Swapping side chains on a nanobody against a Nitrospirota acyltransferase

Target, 1-acyl-sn-glycerol-3-phosphate acyltransferase from Nitrospirota: MQVMFRFLNRVNHLVCRVIFRLVSPPSPPLPEAGPVILVSNHVSFSDPLVLLATAGRPIRFLIAREIYERPRLRWVFRACNCIPLSRGTSDVGAVRAALSALRSGDVVGIFPEGGILKHREESGHLGVGYLALKTGAPIVPASISWDKPRPLTLLGTLLKPGKAVVRYGTPIVVEPDPRPGSEEILAMTRSVMDRIKDLERCSA

Starting nanobody: QVQLQESGGGLVQPGGSLRLSCAASGTIDSIGFLGWYRQAPGKERELVASILRRGTTLYAESVEGRFTISRDNVKNTLYLQMNSLKPEDTAMYYCRDLITDSWGQGTQVTVSS

Structure prediction before any mutation:
Amino acid sequence: MQVMFRFLNRVNHLVCRVIFRLVSPPSPPLPEAGPVILVSNHVSFSDPLVLLATAGRPIRFLIAREIYERPRLRWVFRACNCIPLSRGTSDVGAVRAALSALRSGDVVGIFPEGGILKHREESGHLGVGYLALKTGAPIVPASISWDKPRPLTLLGTLLKPGKAVVRYGTPIVVEPDPRPGSEEILAMTRSVMDRIKDLERCSA
Amino acid sequence: QVQLQESGGGLVQPGGSLRLSCAASGTIDSIGFLGWYRQAPGKERELVASILRRGTTLYAESVEGRFTISRDNVKNTLYLQMNSLKPEDTAMYYCRDLITDSWGQGTQVTVSS
């Protein structure tokens, strides 16, 4: 599994350099060790590949279960240790997996504007606010932009050449709260989302 | 119902400093979830800094290291210390309650040579 991840990551790095002509900041964007909540805007199905190619650490993305279970791609998602997330109900397993990943010092990647997380970010247990307050893990915001609109299909967006720019923000130091209230989760979530919007404006 | 009143704006030369204040009245918890935002002419409001009840602070990239957010829970007052001011910092500065999504009327900061 670890050998397969290193192979996939090297292939992805080459693809992003050649196909996406990737541009990223010159310094390491994440703390070298310890837990990180990586939070990004989401404009394309290629966005996780671009983040993996620039972050300098493995990223465990929260991903929709129906995508995770695709037969042709399931081995890739398992090799990357992605966290499958079911829509529509409380997903205690996904919450536990995300918390466990952060306690183990992993990077957890979140696209808060993605479909299944959108209405949960304000006060939900899988939002960036809850995970950050519960664990004390620093939040690193990121912004992804592309030179032109991306295809709406998964395969199309993976194969179409373009130019990606990734910008990482300064890590947000979090004061942990083992029992965060809904008001604290809401305020953290709103503040982080506004920080991502600020970062998007710098990318323009 | 939260009421927010900003003060401390003015005209300052580049490199100068200002300290903004936001007096909050209303619910007991309002001071714990306040933030500073700004709006330059022709632009959308943008985050400047926020502070949460347990002391977590967030800053916009453009002000990191120059601005400091703080609060006084006894006076129910939020502060923004602005140092090394640049002409790009010229804007109307607003205090926002992150829970009720309430805004103050704003205080003008103008940085010009």

The site comprises a helical stretch of the target, Glu183 to Cys202, and the loop from Thr170 to Glu175. Numbering is sequential along each chain rather than by an antibody scheme, so every residue numbered above 113 is the target's. All swaps are in the nanobody.

Every structure and effect described here is computed, not measured. Each mutant is built from and compared with the working design, the best so far, and its swaps are kept only where stated.

1. Q: What does Leu34Met do in CDR1? A: It is predicted to impair binding. Neither leucine nor methionine makes steady contact with the target, so the contacts do not explain the loss.

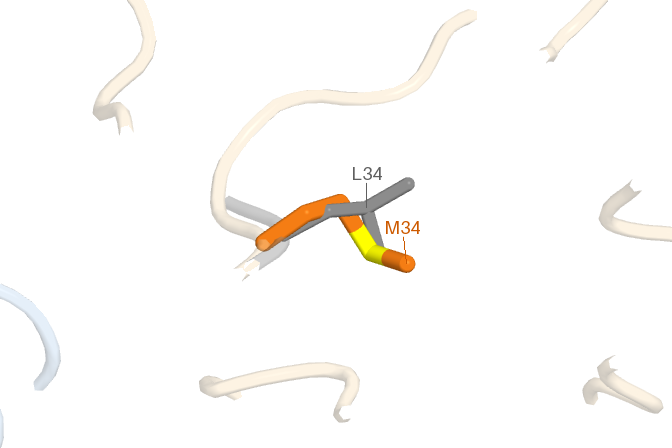
Leu34Met, with no target residue near enough to draw; close-ups show old side chains in gray, new ones in orange and target residues in blue. In every panel, a dashed line is a polar contact in that particular model; the discussion ignores those that don't recur across predictions.

2. Q: How does Leu52Tyr fare with Leu98Phe? A: The mutant is predicted to bind far more weakly, and it cannot be placed reliably. Both leucines lie against target Ala187, and Leu52 also meets Met188. Aromatic rings may be too bulky so close to the helix.

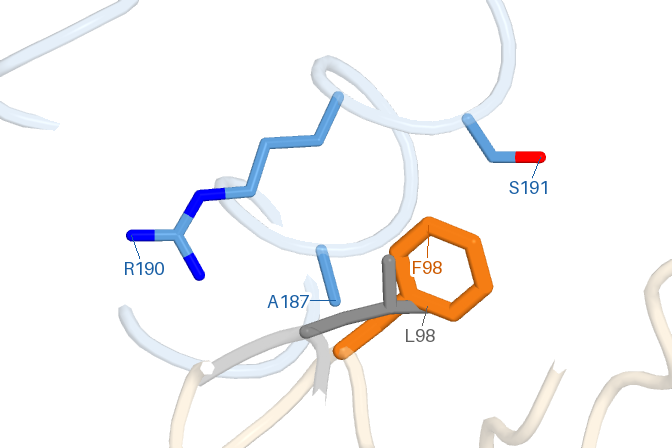
Leu98Phe beside target Ala187, Arg190 and Ser191.

3. Q: What about Thr56Asp with Leu98Asn? A: The pair is predicted to destabilize the complex greatly, leaving no dependable pose. Thr56 hydrogen-bonds to the backbone of target Glu175 and touches Met188. Aspartate might be repelled by Glu175, while polar asparagine may suit Ala187 less than leucine does.

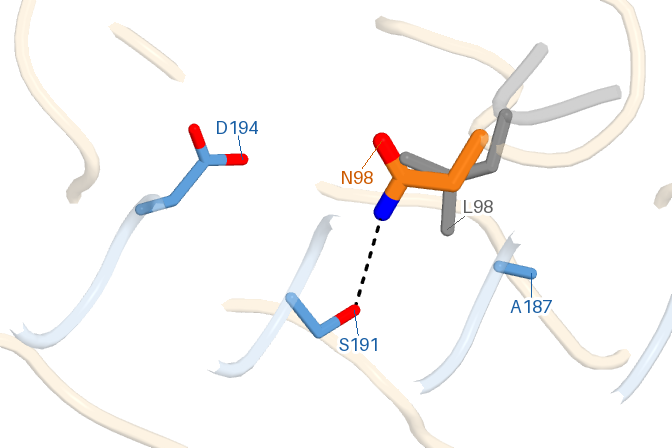
Leu98Asn beside target Ala187, Ser191 and Asp194.

4. Q: What follows from Thr57Leu and Tyr59Trp in CDR2? A: Much weaker binding is predicted, with the pose uncertain. Thr57 only grazes target Ile172 and Val173, and Tyr59 hydrogen-bonds to Arg195 through its backbone. Added bulk is a possible cause, though these contacts offer little explanation.

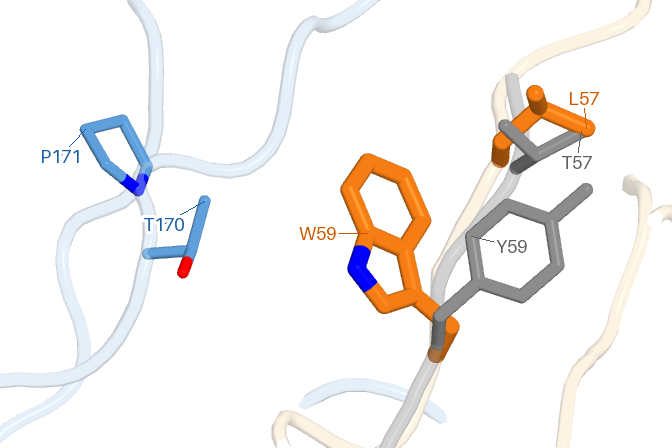
Tyr59Trp and Thr57Leu, overlaid on the earlier pose, near target Thr170 and Pro171.

5. Q: What happens with Arg53Gly and Gly55Arg? A: They are predicted to improve binding, and both enter the working design. Position 53 gives up its salt bridge to target Glu183, while Arg55 merely brushes Glu175. Elsewhere, Glu46 gains a salt bridge to target Arg201, Thr56 bonds to the backbone of Val173, and Leu52 trades Ala187 for Ser191. Phe33 loses Glu183, and Arg54 loses its bond to Pro176. The benefit may come from CDR2 settling differently.

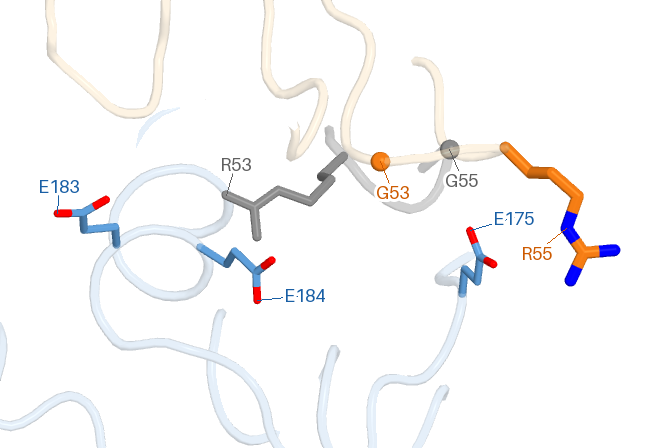
Arg53Gly and Gly55Arg with target Glu175, Glu183 and Glu184.

6. Q: How do Arg54Phe and Asp101Tyr affect the complex? A: They are predicted to destabilize it severely, and no trustworthy pose emerges. Arg54 forms a salt bridge with target Glu175, and Asp101 forms one with Arg190. Uncharged rings can replace neither, which probably explains the loss.

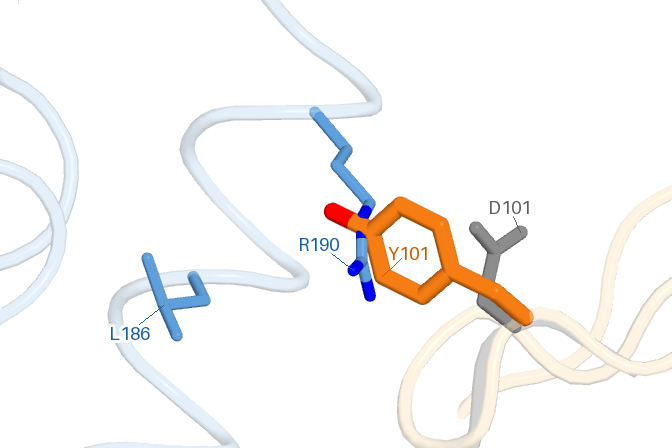
Asp101Tyr, overlaid on the earlier pose, near target Leu186 and Arg190.

7. Q: And Arg54Gly with Thr56Val? A: This mutant is predicted to bind much more weakly, with no clear placement. Glycine cannot pair with target Glu175. Valine matches threonine's shape but lacks the hydroxyl that likely bonds to the backbone of Val173. Either loss could matter.

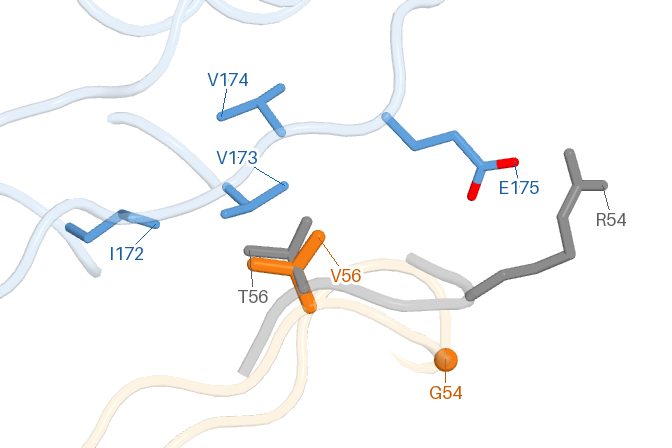
Thr56Val and Arg54Gly along target Ile172 to Glu175.

8. Q: What does Leu52Tyr do alongside Arg55Phe? A: The swaps are predicted to impair binding heavily, leaving the pose unresolved. Leu52 now nestles against target Met188 and Ser191, whereas Arg55 hardly reaches Glu175. Crowding at position 52 seems the likelier cause, but it is not isolated here.

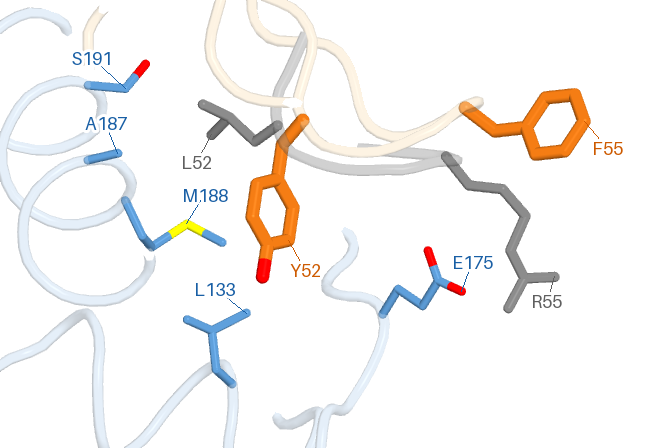
Leu52Tyr and Arg55Phe, overlaid on the earlier pose, near target Glu175, Met188 and Ser191.

9. Q: What comes of Arg54Ser with Tyr59His? A: Binding is predicted to be far weaker. Serine hydrogen-bonds to target Glu175 but loses arginine's salt bridge and packing. His59 retains the backbone bond to Arg195, and the pose shifts. A neutral hydrogen bond may be a poor substitute for the charge pair.

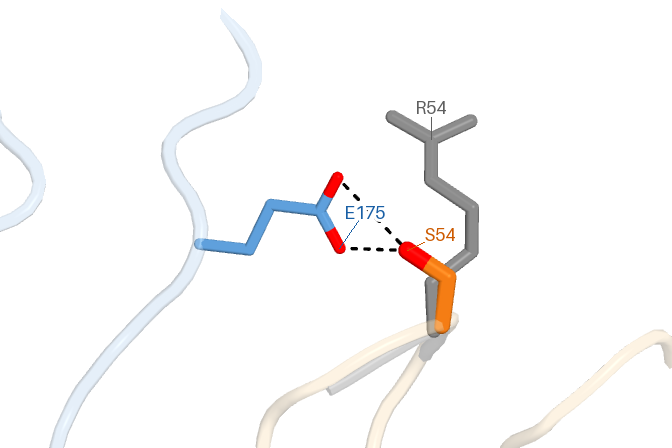
Arg54Ser beside target Glu175.

10. Q: How does Ile31Lys fare with Leu98Glu? A: Together they are predicted to destabilize the complex strongly, despite a new salt bridge from Lys31 to target Asp177. Glu98 keeps the backbone bond to Arg190 but loses leucine's contact with Ala187. Phe33 trades Glu184 for Ser191, Tyr37 no longer packs against Asp194, and Leu52 leaves Met188. The lost packing plausibly outweighs the new bridge.

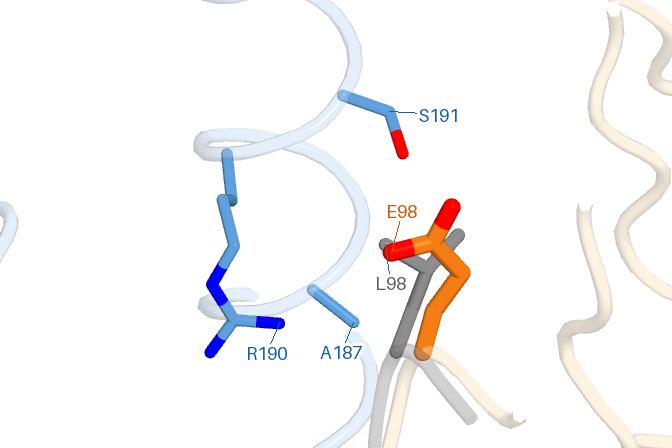
Leu98Glu beside target Ala187, Arg190 and Ser191.

11. Q: What about Ile31Ala with Thr56Phe? A: They are predicted to impair binding greatly, and the nanobody's position becomes uncertain. Ile31 has no steady partner, but Thr56 touches and hydrogen-bonds to target Val173. Phenylalanine lacks the hydroxyl and may crowd the loop.

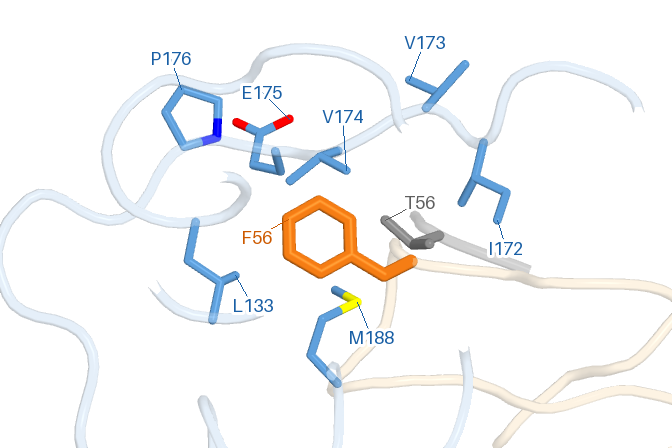
Thr56Phe among target Leu133, Ile172 to Pro176, and Met188.

12. Q: What do Ser50Arg and Gly53Asp do? A: The mutant is predicted to bind far more weakly, without a reliable pose. Ser50 hydrogen-bonds to target Ser191, where arginine is probably too long. Gly53 has no steady contact, but aspartate could bring like charge near Glu183.

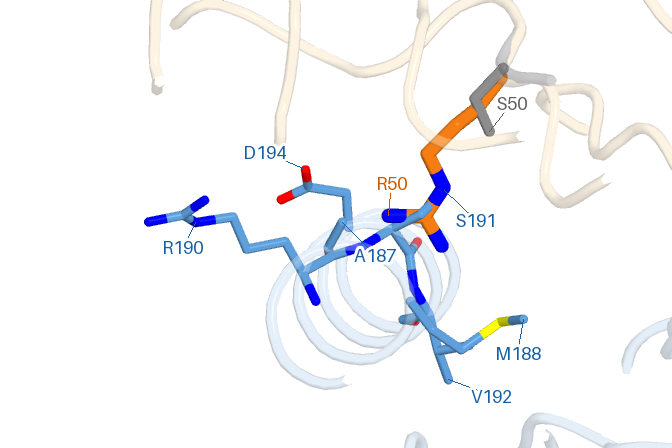
Ser50Arg, overlaid on the earlier pose, near target Arg190, Ser191 and Asp194.

13. Q: How do Leu58Ile and Ile99Leu affect the complex? A: They are predicted to stabilize it, and the working design takes both. Position 58 still rests on target Ile172, Ser191 and Arg195, and position 99 on Glu183. Altered branching may fit better, but the unchanged partners cannot show which swap helps.

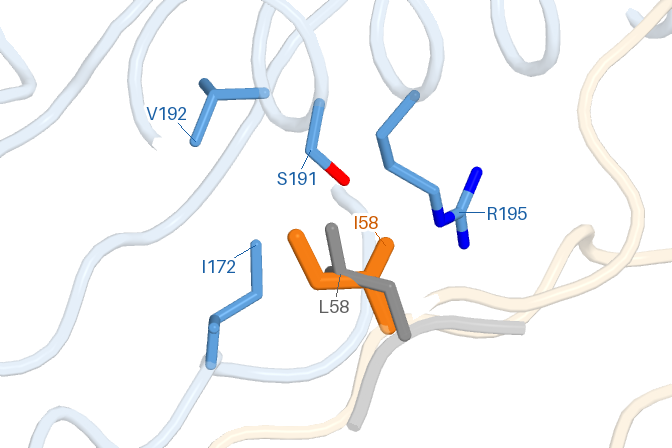
Leu58Ile among target Ile172, Ser191, Val192 and Arg195.

14. Q: What follows from Ile58Asn with Arg96Trp? A: Much weaker binding is predicted, and the pose is in doubt. Asparagine puts a polar group where Ile58 meets target Ile172. Tryptophan removes a like charge near Arg190, but also Arg96's salt bridge to Asp194. Both swaps could contribute.

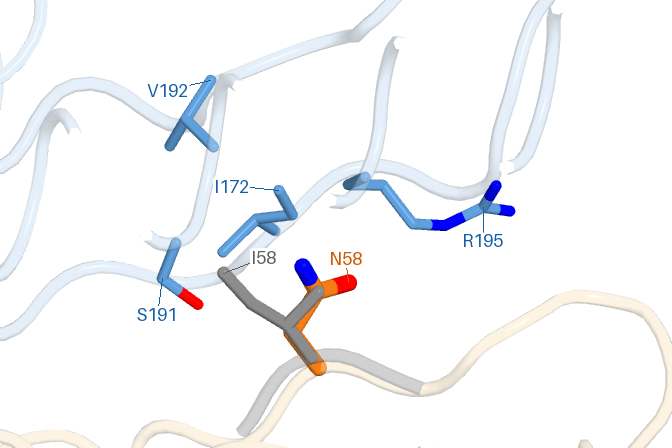
Ile58Asn, overlaid on the earlier pose, among target Ile172, Ser191, Val192 and Arg195.

15. Q: And Phe33Leu with Tyr59Trp? A: This pair is predicted to impair binding severely. Position 33 keeps target Ala187 but exchanges Glu184 for Glu183, Trp59 retains the backbone bond to Arg195, and Leu52 loses Ser191. Packing may loosen, though these modest changes hardly explain so large a drop.

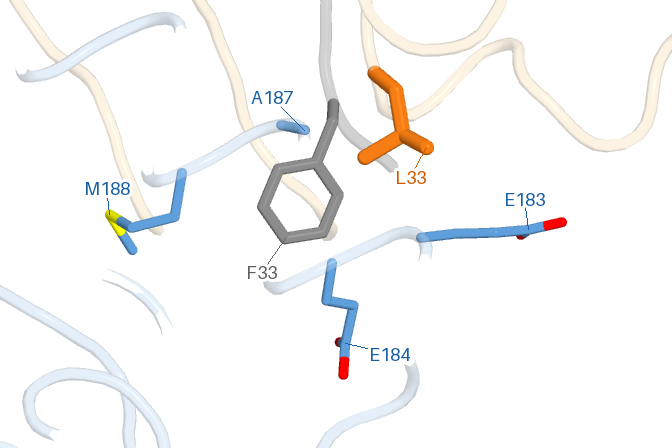
Phe33Leu beside target Glu183, Glu184, Ala187 and Met188.

16. Q: What happens with Phe33Met and Ser50Lys? A: The complex is predicted to be greatly destabilized, with no convincing arrangement. Methionine replaces the ring lying on target Glu184 and Ala187, and lysine, like arginine earlier, may not fit beside Ser191.

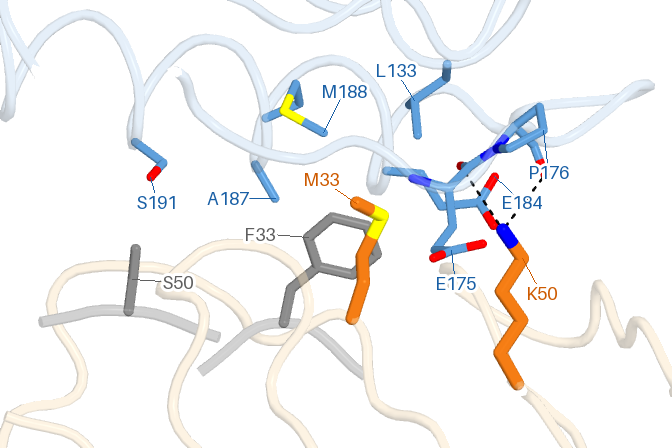
Phe33Met and Ser50Lys near target Glu184, Ala187, Met188 and Ser191.

17. Q: What does Leu52Arg do alone? A: It is predicted to impair binding sharply, and the mutant cannot be positioned with confidence. A long, charged side chain probably cannot reproduce leucine's compact fit against target Met188 and Ser191.

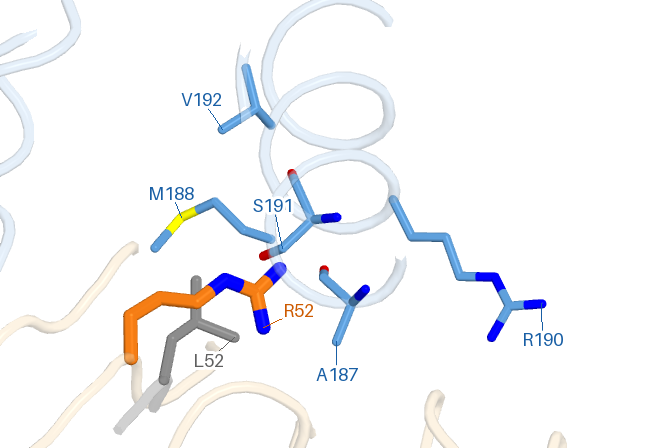
Leu52Arg, overlaid on the earlier pose, near target Ala187, Met188 and Ser191.

18. Q: What does Leu34Met do in the present working design? A: This time the mutant is predicted to bind more tightly, and the swap is kept. Position 34 still has no steady target contact, and Thr56 loses its bond to the backbone of target Glu175, so contacts do not explain the gain. The contrast with mutant 1 suggests that the effect depends on the swaps adopted since.

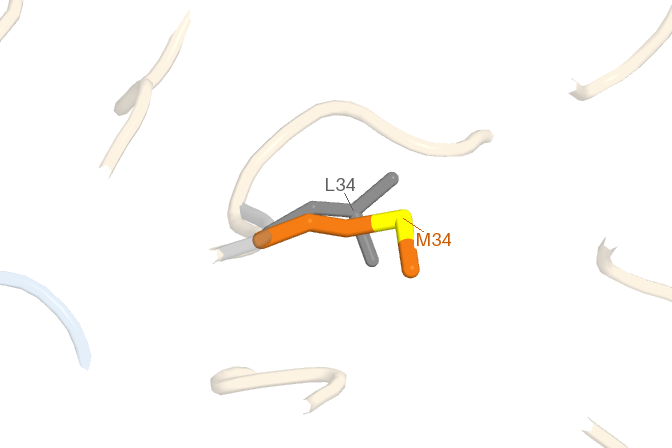
Leu34Met, with no target residue close enough to draw.

The best design overall carries Leu34Met, Arg53Gly, Gly55Arg, Leu58Ile and Ile99Leu. It is predicted to bind far more tightly than the starting nanobody, with a confidently modelled interface.

Final nanobody: QVQLQESGGGLVQPGGSLRLSCAASGTIDSIGFMGWYRQAPGKERELVASILGRRTTIYAESVEGRFTISRDNVKNTLYLQMNSLKPEDTAMYYCRDLLTDSWGQGTQVTVSS

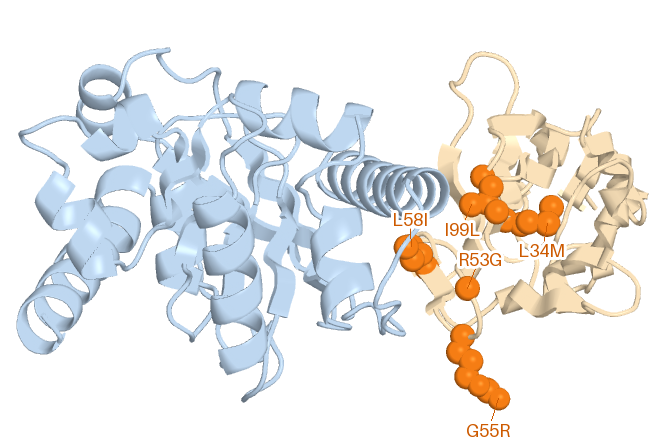
The final complex, with the target pale blue, the nanobody pale orange and the changed side chains as orange spheres.

Along the target's helix, the predictions favor nonpolar side chains of fitting size: Phe33 and Leu98 on Ala187, Leu52 on Met188, Ile58 between Ile172 and Arg195, and Leu99 against Glu183 and Glu184. They favor small hydroxyl groups at Ser50 and Thr56, which bond to target Ser191 and the Val173 backbone.

Around these, the modelled interface pairs nanobody Arg54, Arg96, Asp101, Glu61 and Glu46 with target Glu175, Asp194, Arg190, Arg195 and Arg201, respectively. Tyr37 and the Tyr59 backbone add hydrogen bonds to Asp194 and Arg195.

The predictions disfavor added bulk or charge at positions 50, 52, 56 and 98, and replacing Phe33, Arg54 or Tyr59. Of these warnings, only the one against arginine at 52 rests on a lone swap; the others are inferred from pairs.